# A helical minibinder against YbeY

Our starting design is a 73-residue helical minibinder, and its target is the endoribonuclease YbeY from Cyanobacteriota.

Target sequence: MLVELCVQDYFNYSSLGKITTPITEETWEEWFYKWFNTLQPDISSAPIYEIGLRFTNDAEIQELNAQFRHQDQPTDVLAFAELEVDCPQVAEMLVDLPLYLGDIVISVETANRQAQQQGHLLSTELAWLACHGLLHLLGWDHPDDESLSQMLGRQVQLLKTIGITIDIK

Starting design: RRIPESLLEPFKRAVERDSAEDPEEARRAFRGFQRAYEEGFSAKEYVEAASEELGASSREVSRMLRRVARTAQ

This is the structural model for those sequences.
Amino acid sequence: MLVELCVQDYFNYSSLGKITTPITEETWEEWFYKWFNTLQPDISSAPIYEIGLRFTNDAEIQELNAQFRHQDQPTDVLAFAELEVDCPQVAEMLVDLPLYLGDIVISVETANRQAQQQGHLLSTELAWLACHGLLHLLGWDHPDDESLSQMLGRQVQLLKTIGITIDIK
Amino acid sequence: RRIPESLLEPFKRAVERDSAEDPEEARRAFRGFQRAYEEGFSAKEYVEAASEELGASSREVSRMLRRVARTAQ
């Protein structure tokens, strides 16, 4: 099961103070590959899943949040699910067609503030937010406290697969 | 080896008209793909050919094929 990322960095890290090591596109692909192998989502037999991963600033993500969530304020991550699940009747005919899951958009400015508040690396916060966005693209949601707790617990498990341990408070 | 234009045209029309939710248009479009599939062309090959002729991204064309296939059922 392969994952292809289209990584778009609309953000200049040099303008946000100290960002010592950016995460490479190859590392993102490795992390998403590990997460998919752990999750094994039962959504398709597609040989390749495609995901857009965009890093941006507060201004752009605020515009998206206002337009699609009707909340005129910055946020840390948005996920735009585009998944079209195949009918069983035709799934085999479409099996070699890559499956586009959607886009994850992350504000590096908000992620940096949250990382500083939590006392961990920006790379850890970006991984956390990307993982959260991935679960949303796969249909996870957290309308109540129980579902949120389950989703956050799953995120902790997934981050462990890439060598990151986070203590949920 | 190329996919015959007669097999691409019904699907291309559905894309151009944004008619994936019209059952009759969807069935015509799906039949074009189905015949290409029966001749040994993959869904990926079909999407690539249609995408090139439409000047549209493979991602958008793939999504349309999946929608057309669903509606045609």

Every structure and binding effect here is inferred by computation, not observed.

The binder sits against a short target helix and the loops beside it. From helix 2, its F30, F33 and Y37 gather around target M93. Around the start of helix 3, its S42, A43, K44 and V47 meet target L94, D96 and L97. Helix 4 rests L65 and R66 against target L94 and extends arginines toward several acidic side chains.

Each step mutates the parent sequence, meaning the best binder so far.

## Helix 4 and the M93 patch

We begin with R66G and R67E. R66 forms a salt bridge with target D86, touches L94 and L99, and hydrogen-bonds to the L97 backbone, while R67 has no stable partner. Predicted binding is essentially unchanged, so the parent stays. Neither new residue engages the target, but binder R59 gains a salt bridge to target E4, which may help compensate.

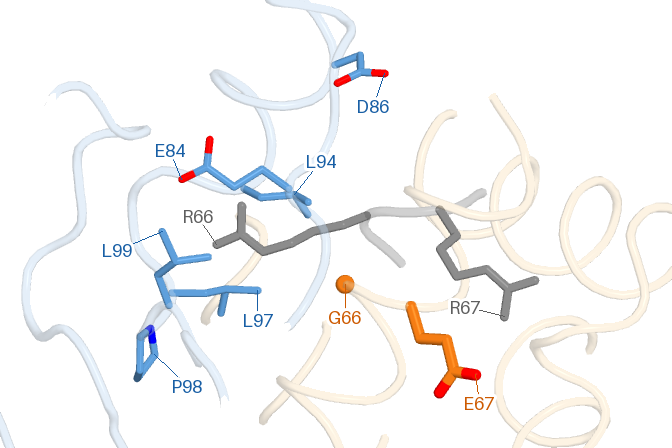
R66G and R67E near target D86, L94 and L97, with old side chains gray, new ones orange and target residues blue. Here and below, any dashes link polar atoms that lie close in one sampled model; the description keeps to bonds found in a majority of the models.

Next come V47E, R66K and A69V. V47 touches target L97, R66 has the contacts just described, and A69 grazes target V90 and L94. This is a poorer predicted binder. V69 fits more closely and E47 still reaches L97, but K66 lacks the D86 salt bridge. Putting a charge beside a leucine may also cost something.

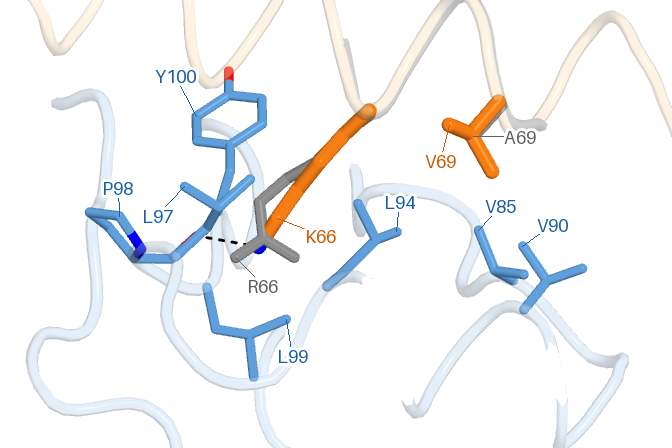
R66K and A69V near target V90, L94 and L97, with the old binder laid onto the new pose.

Step 3 combines F30I, Y37L and R66V, replacing two rings against target M93 and the arginine over L94. The variant comes out far behind in the prediction, with no reliable binding arrangement. Smaller, branched side chains may cover the methionine poorly, though we cannot separate the three effects.

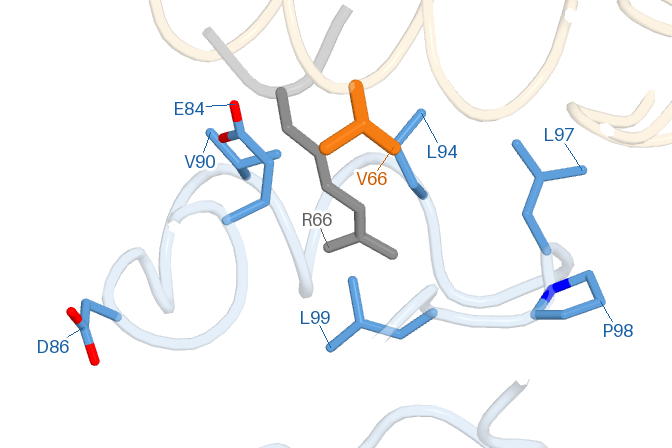
R66V near target D86, L94 and L99.

Now consider F33Y and S42K. F33 touches target M93 and L94, and S42 hydrogen-bonds to D96. The prediction comes out level, and we keep the parent. Y33 retains M93 and adds a hydrogen bond to its backbone, whereas K42 only brushes D96. Gain and loss may cancel.

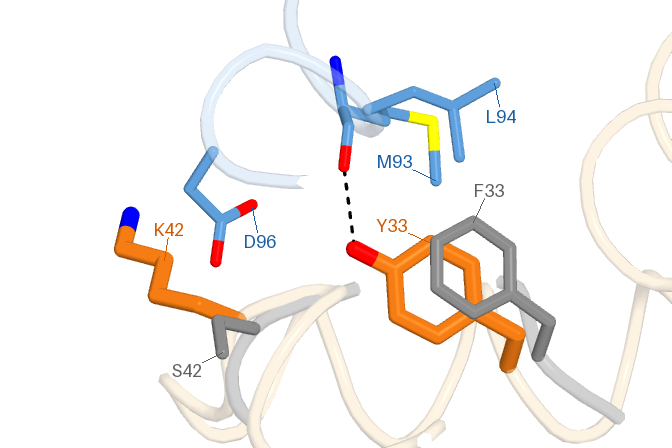
F33Y and S42K beside target M93, L94 and D96.

Step 5 makes K44I, R59Y and A69W. The K44 backbone bonds to target D96, R59 pairs with E50 and touches Y100, and A69 lies lightly against V90 and L94. These mutations are predicted to diminish binding sharply, leaving the docking uncertain. Tyrosine cannot form a salt bridge, and tryptophan may crowd the alanine's space.

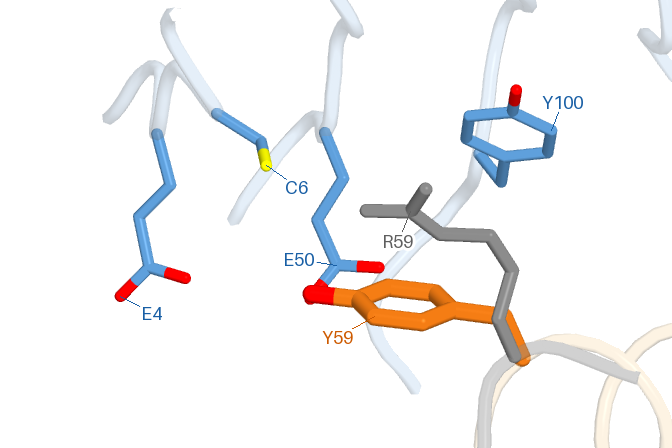
R59Y near target E4, E50 and Y100, with the variant laid onto the earlier pose.

Y37D, A43K and R66Y follow. Y37 touches target M93, A43 nestles against L94 and L97, and R66 spans L94 and L99. The result is a much poorer predicted binder that finds no convincing placement. Two new charges facing hydrophobic residues offer a plausible explanation.

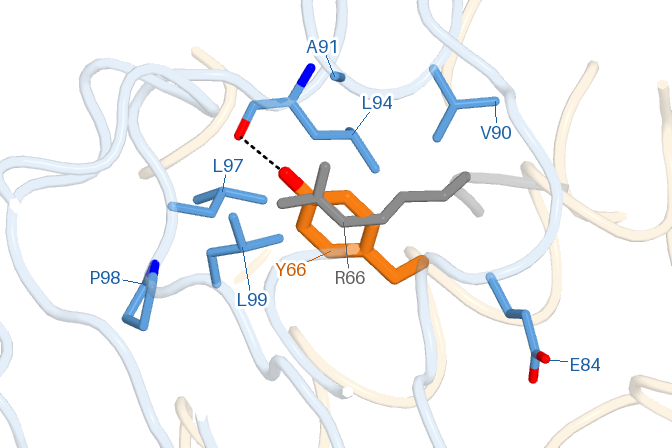
R66Y near target L94, L97 and L99.

## Helix 4 and the acidic loop

Step 7 introduces F30Y and R70Y. F30 touches target M93, while R70 forms a salt bridge with E84 and bonds to the V85 backbone. The pair is predicted to boost binding and becomes the parent sequence. Y30 keeps M93, and Y70 lies across target E84, V85 and V90. Binder R67 now pairs with target E82, although R66 loses D86. A broad ring may suit this partly nonpolar surface, but either tyrosine could contribute.

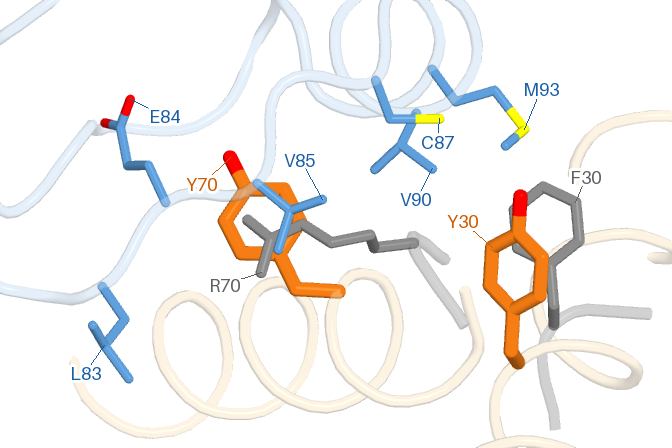
R70Y and F30Y with target E84, V85, V90 and M93.

From there we try R63E and Y70H. R63 touches target Y100, and Y70 covers the patch we just saw. This variant is predicted to bind far more weakly. E63 sits near target E50, where like charges probably repel. H70 hydrogen-bonds to target D86 but gives up V85 and V90, and the salt bridge to E82 disappears.

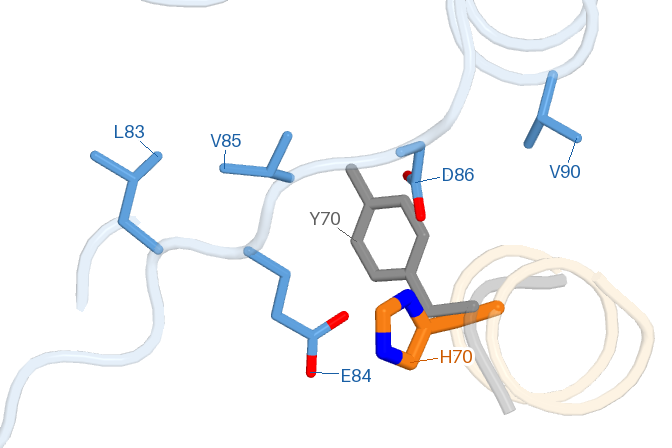
Y70H beside target E84, V85, D86 and V90.

Y30L, R63I and Q73M replace residues that touch target M93, Y100 and V90, respectively. The combination comes out behind in the prediction. I63 shifts to target E84 and M73 to C87 and Q89, but L30 has no lasting contact, and binder L65 loses target L94. Thinner coverage of the target helix may outweigh the additions.

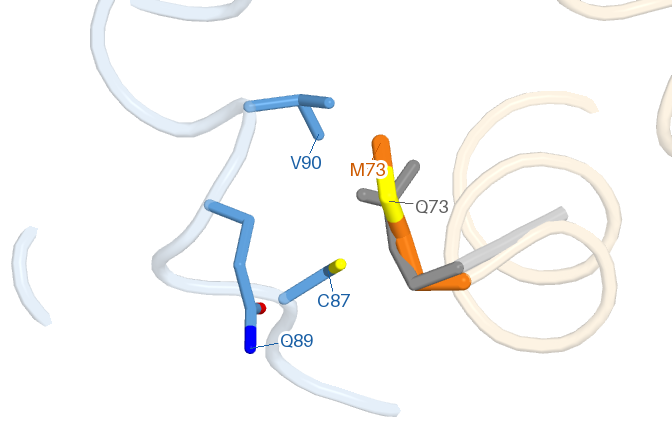
Q73M near target C87, Q89 and V90, with the old binder laid onto the new pose.

## Around L94 and L97

Step 10 brings Y37V, A43H and R63L. The old residues touch target M93, the L94 and L97 pair, and Y100, in that order. Predicted binding is greatly diminished, and no dependable complex emerges. Histidine may be too large for the alanine's niche, while valine offers M93 less surface.

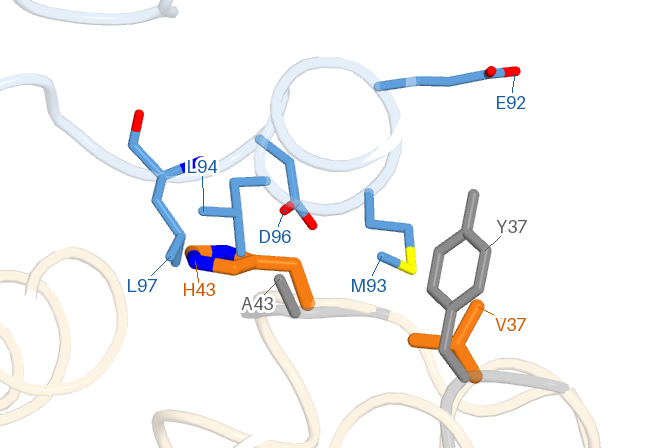
A43H and Y37V near target M93, L94 and L97, with the variant laid onto the earlier pose.

Then we have A43I, S62Q and R66V. A43 meets target L94 and L97, S62 skims L97 and P98, and R66 touches L94 and L99 while bonding to the P98 backbone. Here is a far poorer predicted binder, with its position unresolved. Even a hydrophobic replacement accompanies a loss at binder position 43, suggesting that size matters there.

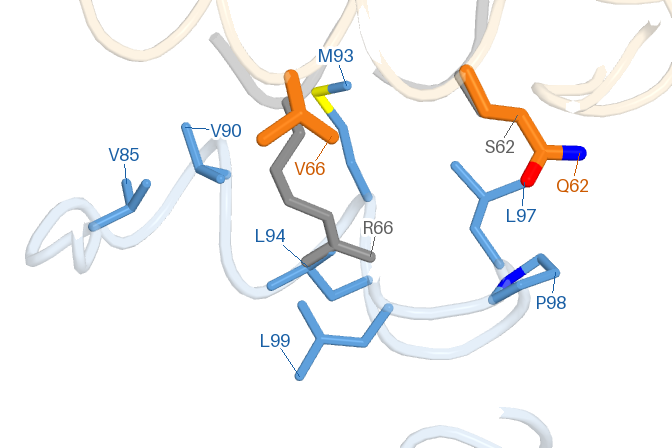
R66V and S62Q near target L94, L97 and P98.

Step 12 makes Y37P, K44P and R59Y, at positions contacting target M93, D96 and E50. The design is predicted to bind much more weakly, without a trustworthy orientation. Proline can disrupt helices and lacks the backbone NH that K44 probably donates to D96. The charge facing E50 is also gone.

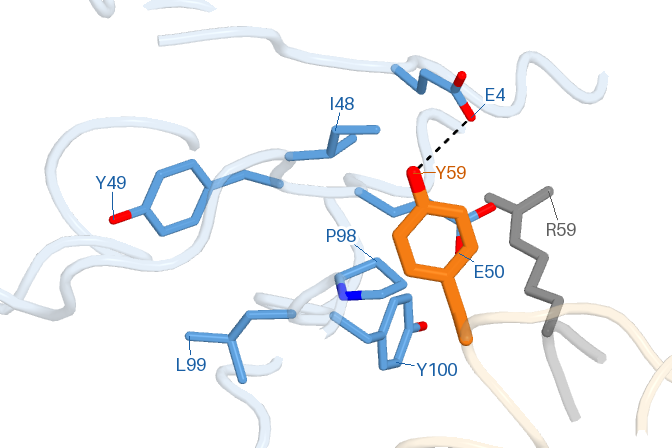
R59Y near target E4, E50 and Y100.

Next are A14I, Y30F and K44R. A14 makes no regular target contact, Y30 touches target M93, and the K44 backbone bonds to D96. Together they are predicted to diminish binding. Yet R44 adds a salt bridge to target E4 and a bond to the D96 backbone, and F30 reaches V90 as well as M93. Binder R63 loses target Y100 and R66 loses L94, but the contacts give no clear explanation.

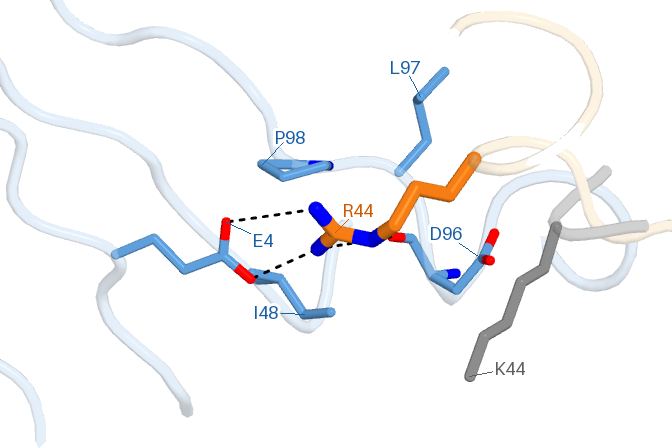
K44R with target E4, D96 and P98.

Step 14 pairs V47W with R59Y. V47 touches target L97, and R59 pairs with E50. This falls far behind in the prediction, with no credible fit. Every variant carrying R59Y has fared this way, pointing to the salt bridge, although the mutation never appears alone and tryptophan could also crowd L97.

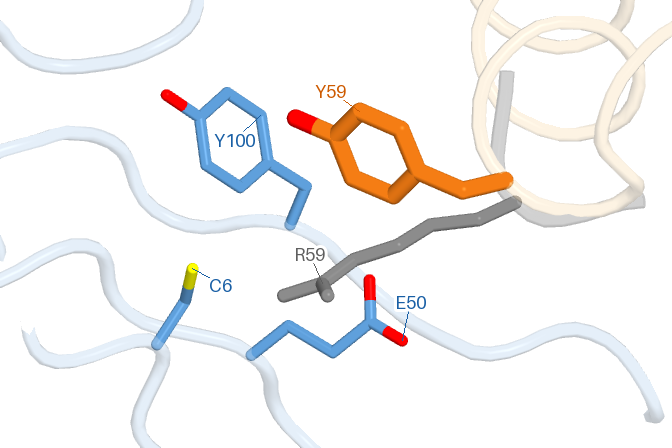
R59Y near target E50 and Y100, with the variant laid onto the earlier pose.

## The D96 loop and its neighbors

Now take P23E, K44R and R66H. P23 has no persistent target contact, the K44 backbone bonds to target D96, and R66 contacts L94, P98 and L99. This design is predicted to bind more tightly, and all three mutations enter the parent sequence. R44 keeps the backbone bond and adds another to D96's own backbone, while H66 settles against target L94 and L97. E23 makes no steady contact. The compact ring may suit the leucines, but credit is uncertain, especially since K44R also appeared in step 13.

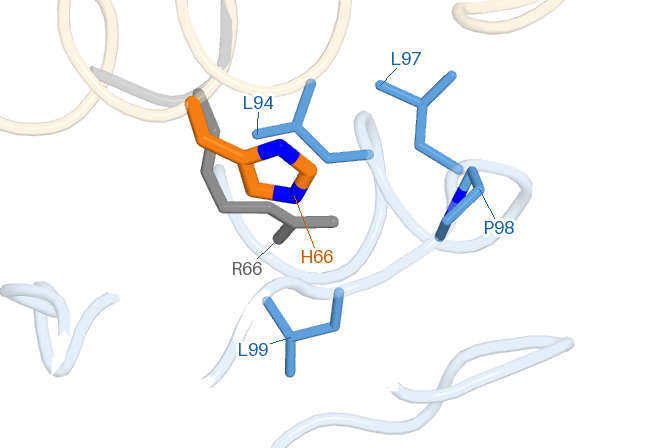
R66H with target L94, L97 and L99.

Y37F and R44L alter the ring against target M93 and the arginine bonded to D96. The variant is a poorer predicted binder. F37 still touches M93, and L44 keeps its backbone bond while reaching target L97. However, leucine's side chain cannot hydrogen-bond to the D96 backbone, which may explain the decline, as might the missing tyrosine hydroxyl.

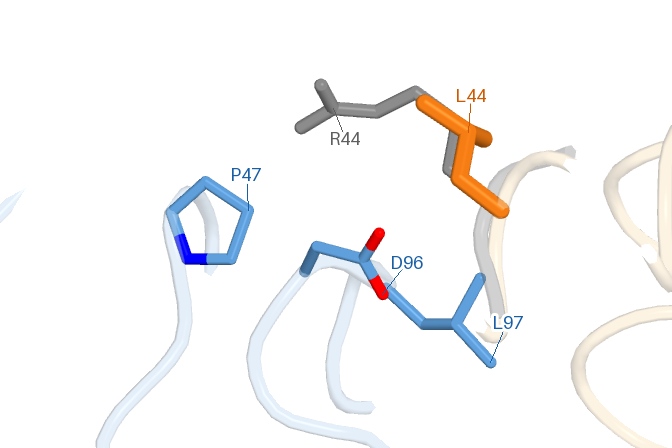
R44L near target D96 and L97.

Step 17 makes Y30A, R44N and V47M, whose old side chains meet target M93, D96 and L97. The prediction puts it far behind. M47 retains L97, but A30 loses M93, N44 only grazes the loop, and binder S42 loses its bond to target D96. Weakening both patches together probably accounts for the drop.

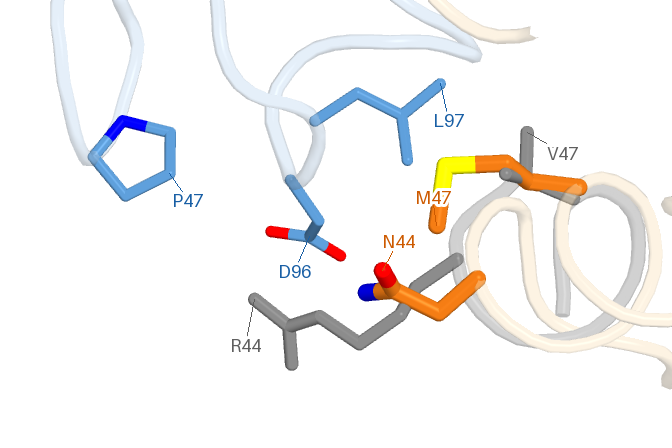
R44N and V47M near target D96 and L97.

## What the target wants

The best design comes from step 15. It carries P23E, F30Y, K44R, R66H and R70Y, and is predicted to bind far more tightly than the start, with a confidently modelled interface.

Final design: RRIPESLLEPFKRAVERDSAEDEEEARRAYRGFQRAYEEGFSAREYVEAASEELGASSREVSRMLHRVAYTAQ

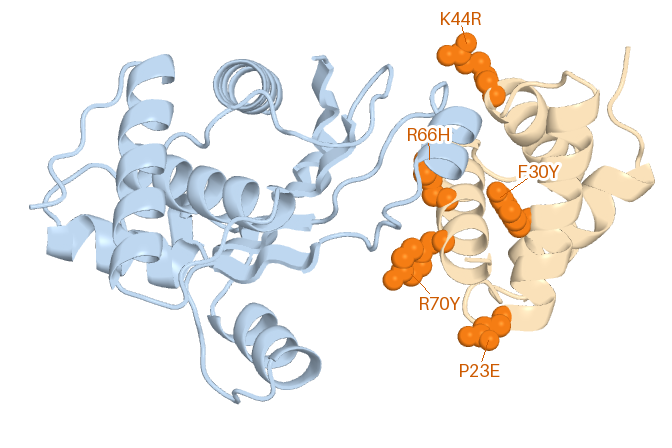
The whole final complex, with the target pale blue, the binder pale orange and side chains that differ from the start as orange spheres.

Because mutations came in groups, individual preferences remain inferences. The predictions favor aromatic rings at binder positions 30, 33 and 37 around target M93. Against target L94 and L97, they favor a small A43, hydrophobic V47 and L65, and H66, although arginine is evidently not essential at 66 and even glycine was tolerated in one pairing. Target D96 suits hydrogen bonds from binder S42 and R44.

Along helix 4, the favored pattern is Y70 across target L83, E84 and V85, with binder R59, R63 and R67 facing the target's acidic E4, E50 and E82. The predictions argue against shrinking the rings around M93, enlarging binder positions 43 or 47, putting proline in the contacting helices, and removing or reversing the positive charge opposite target E50.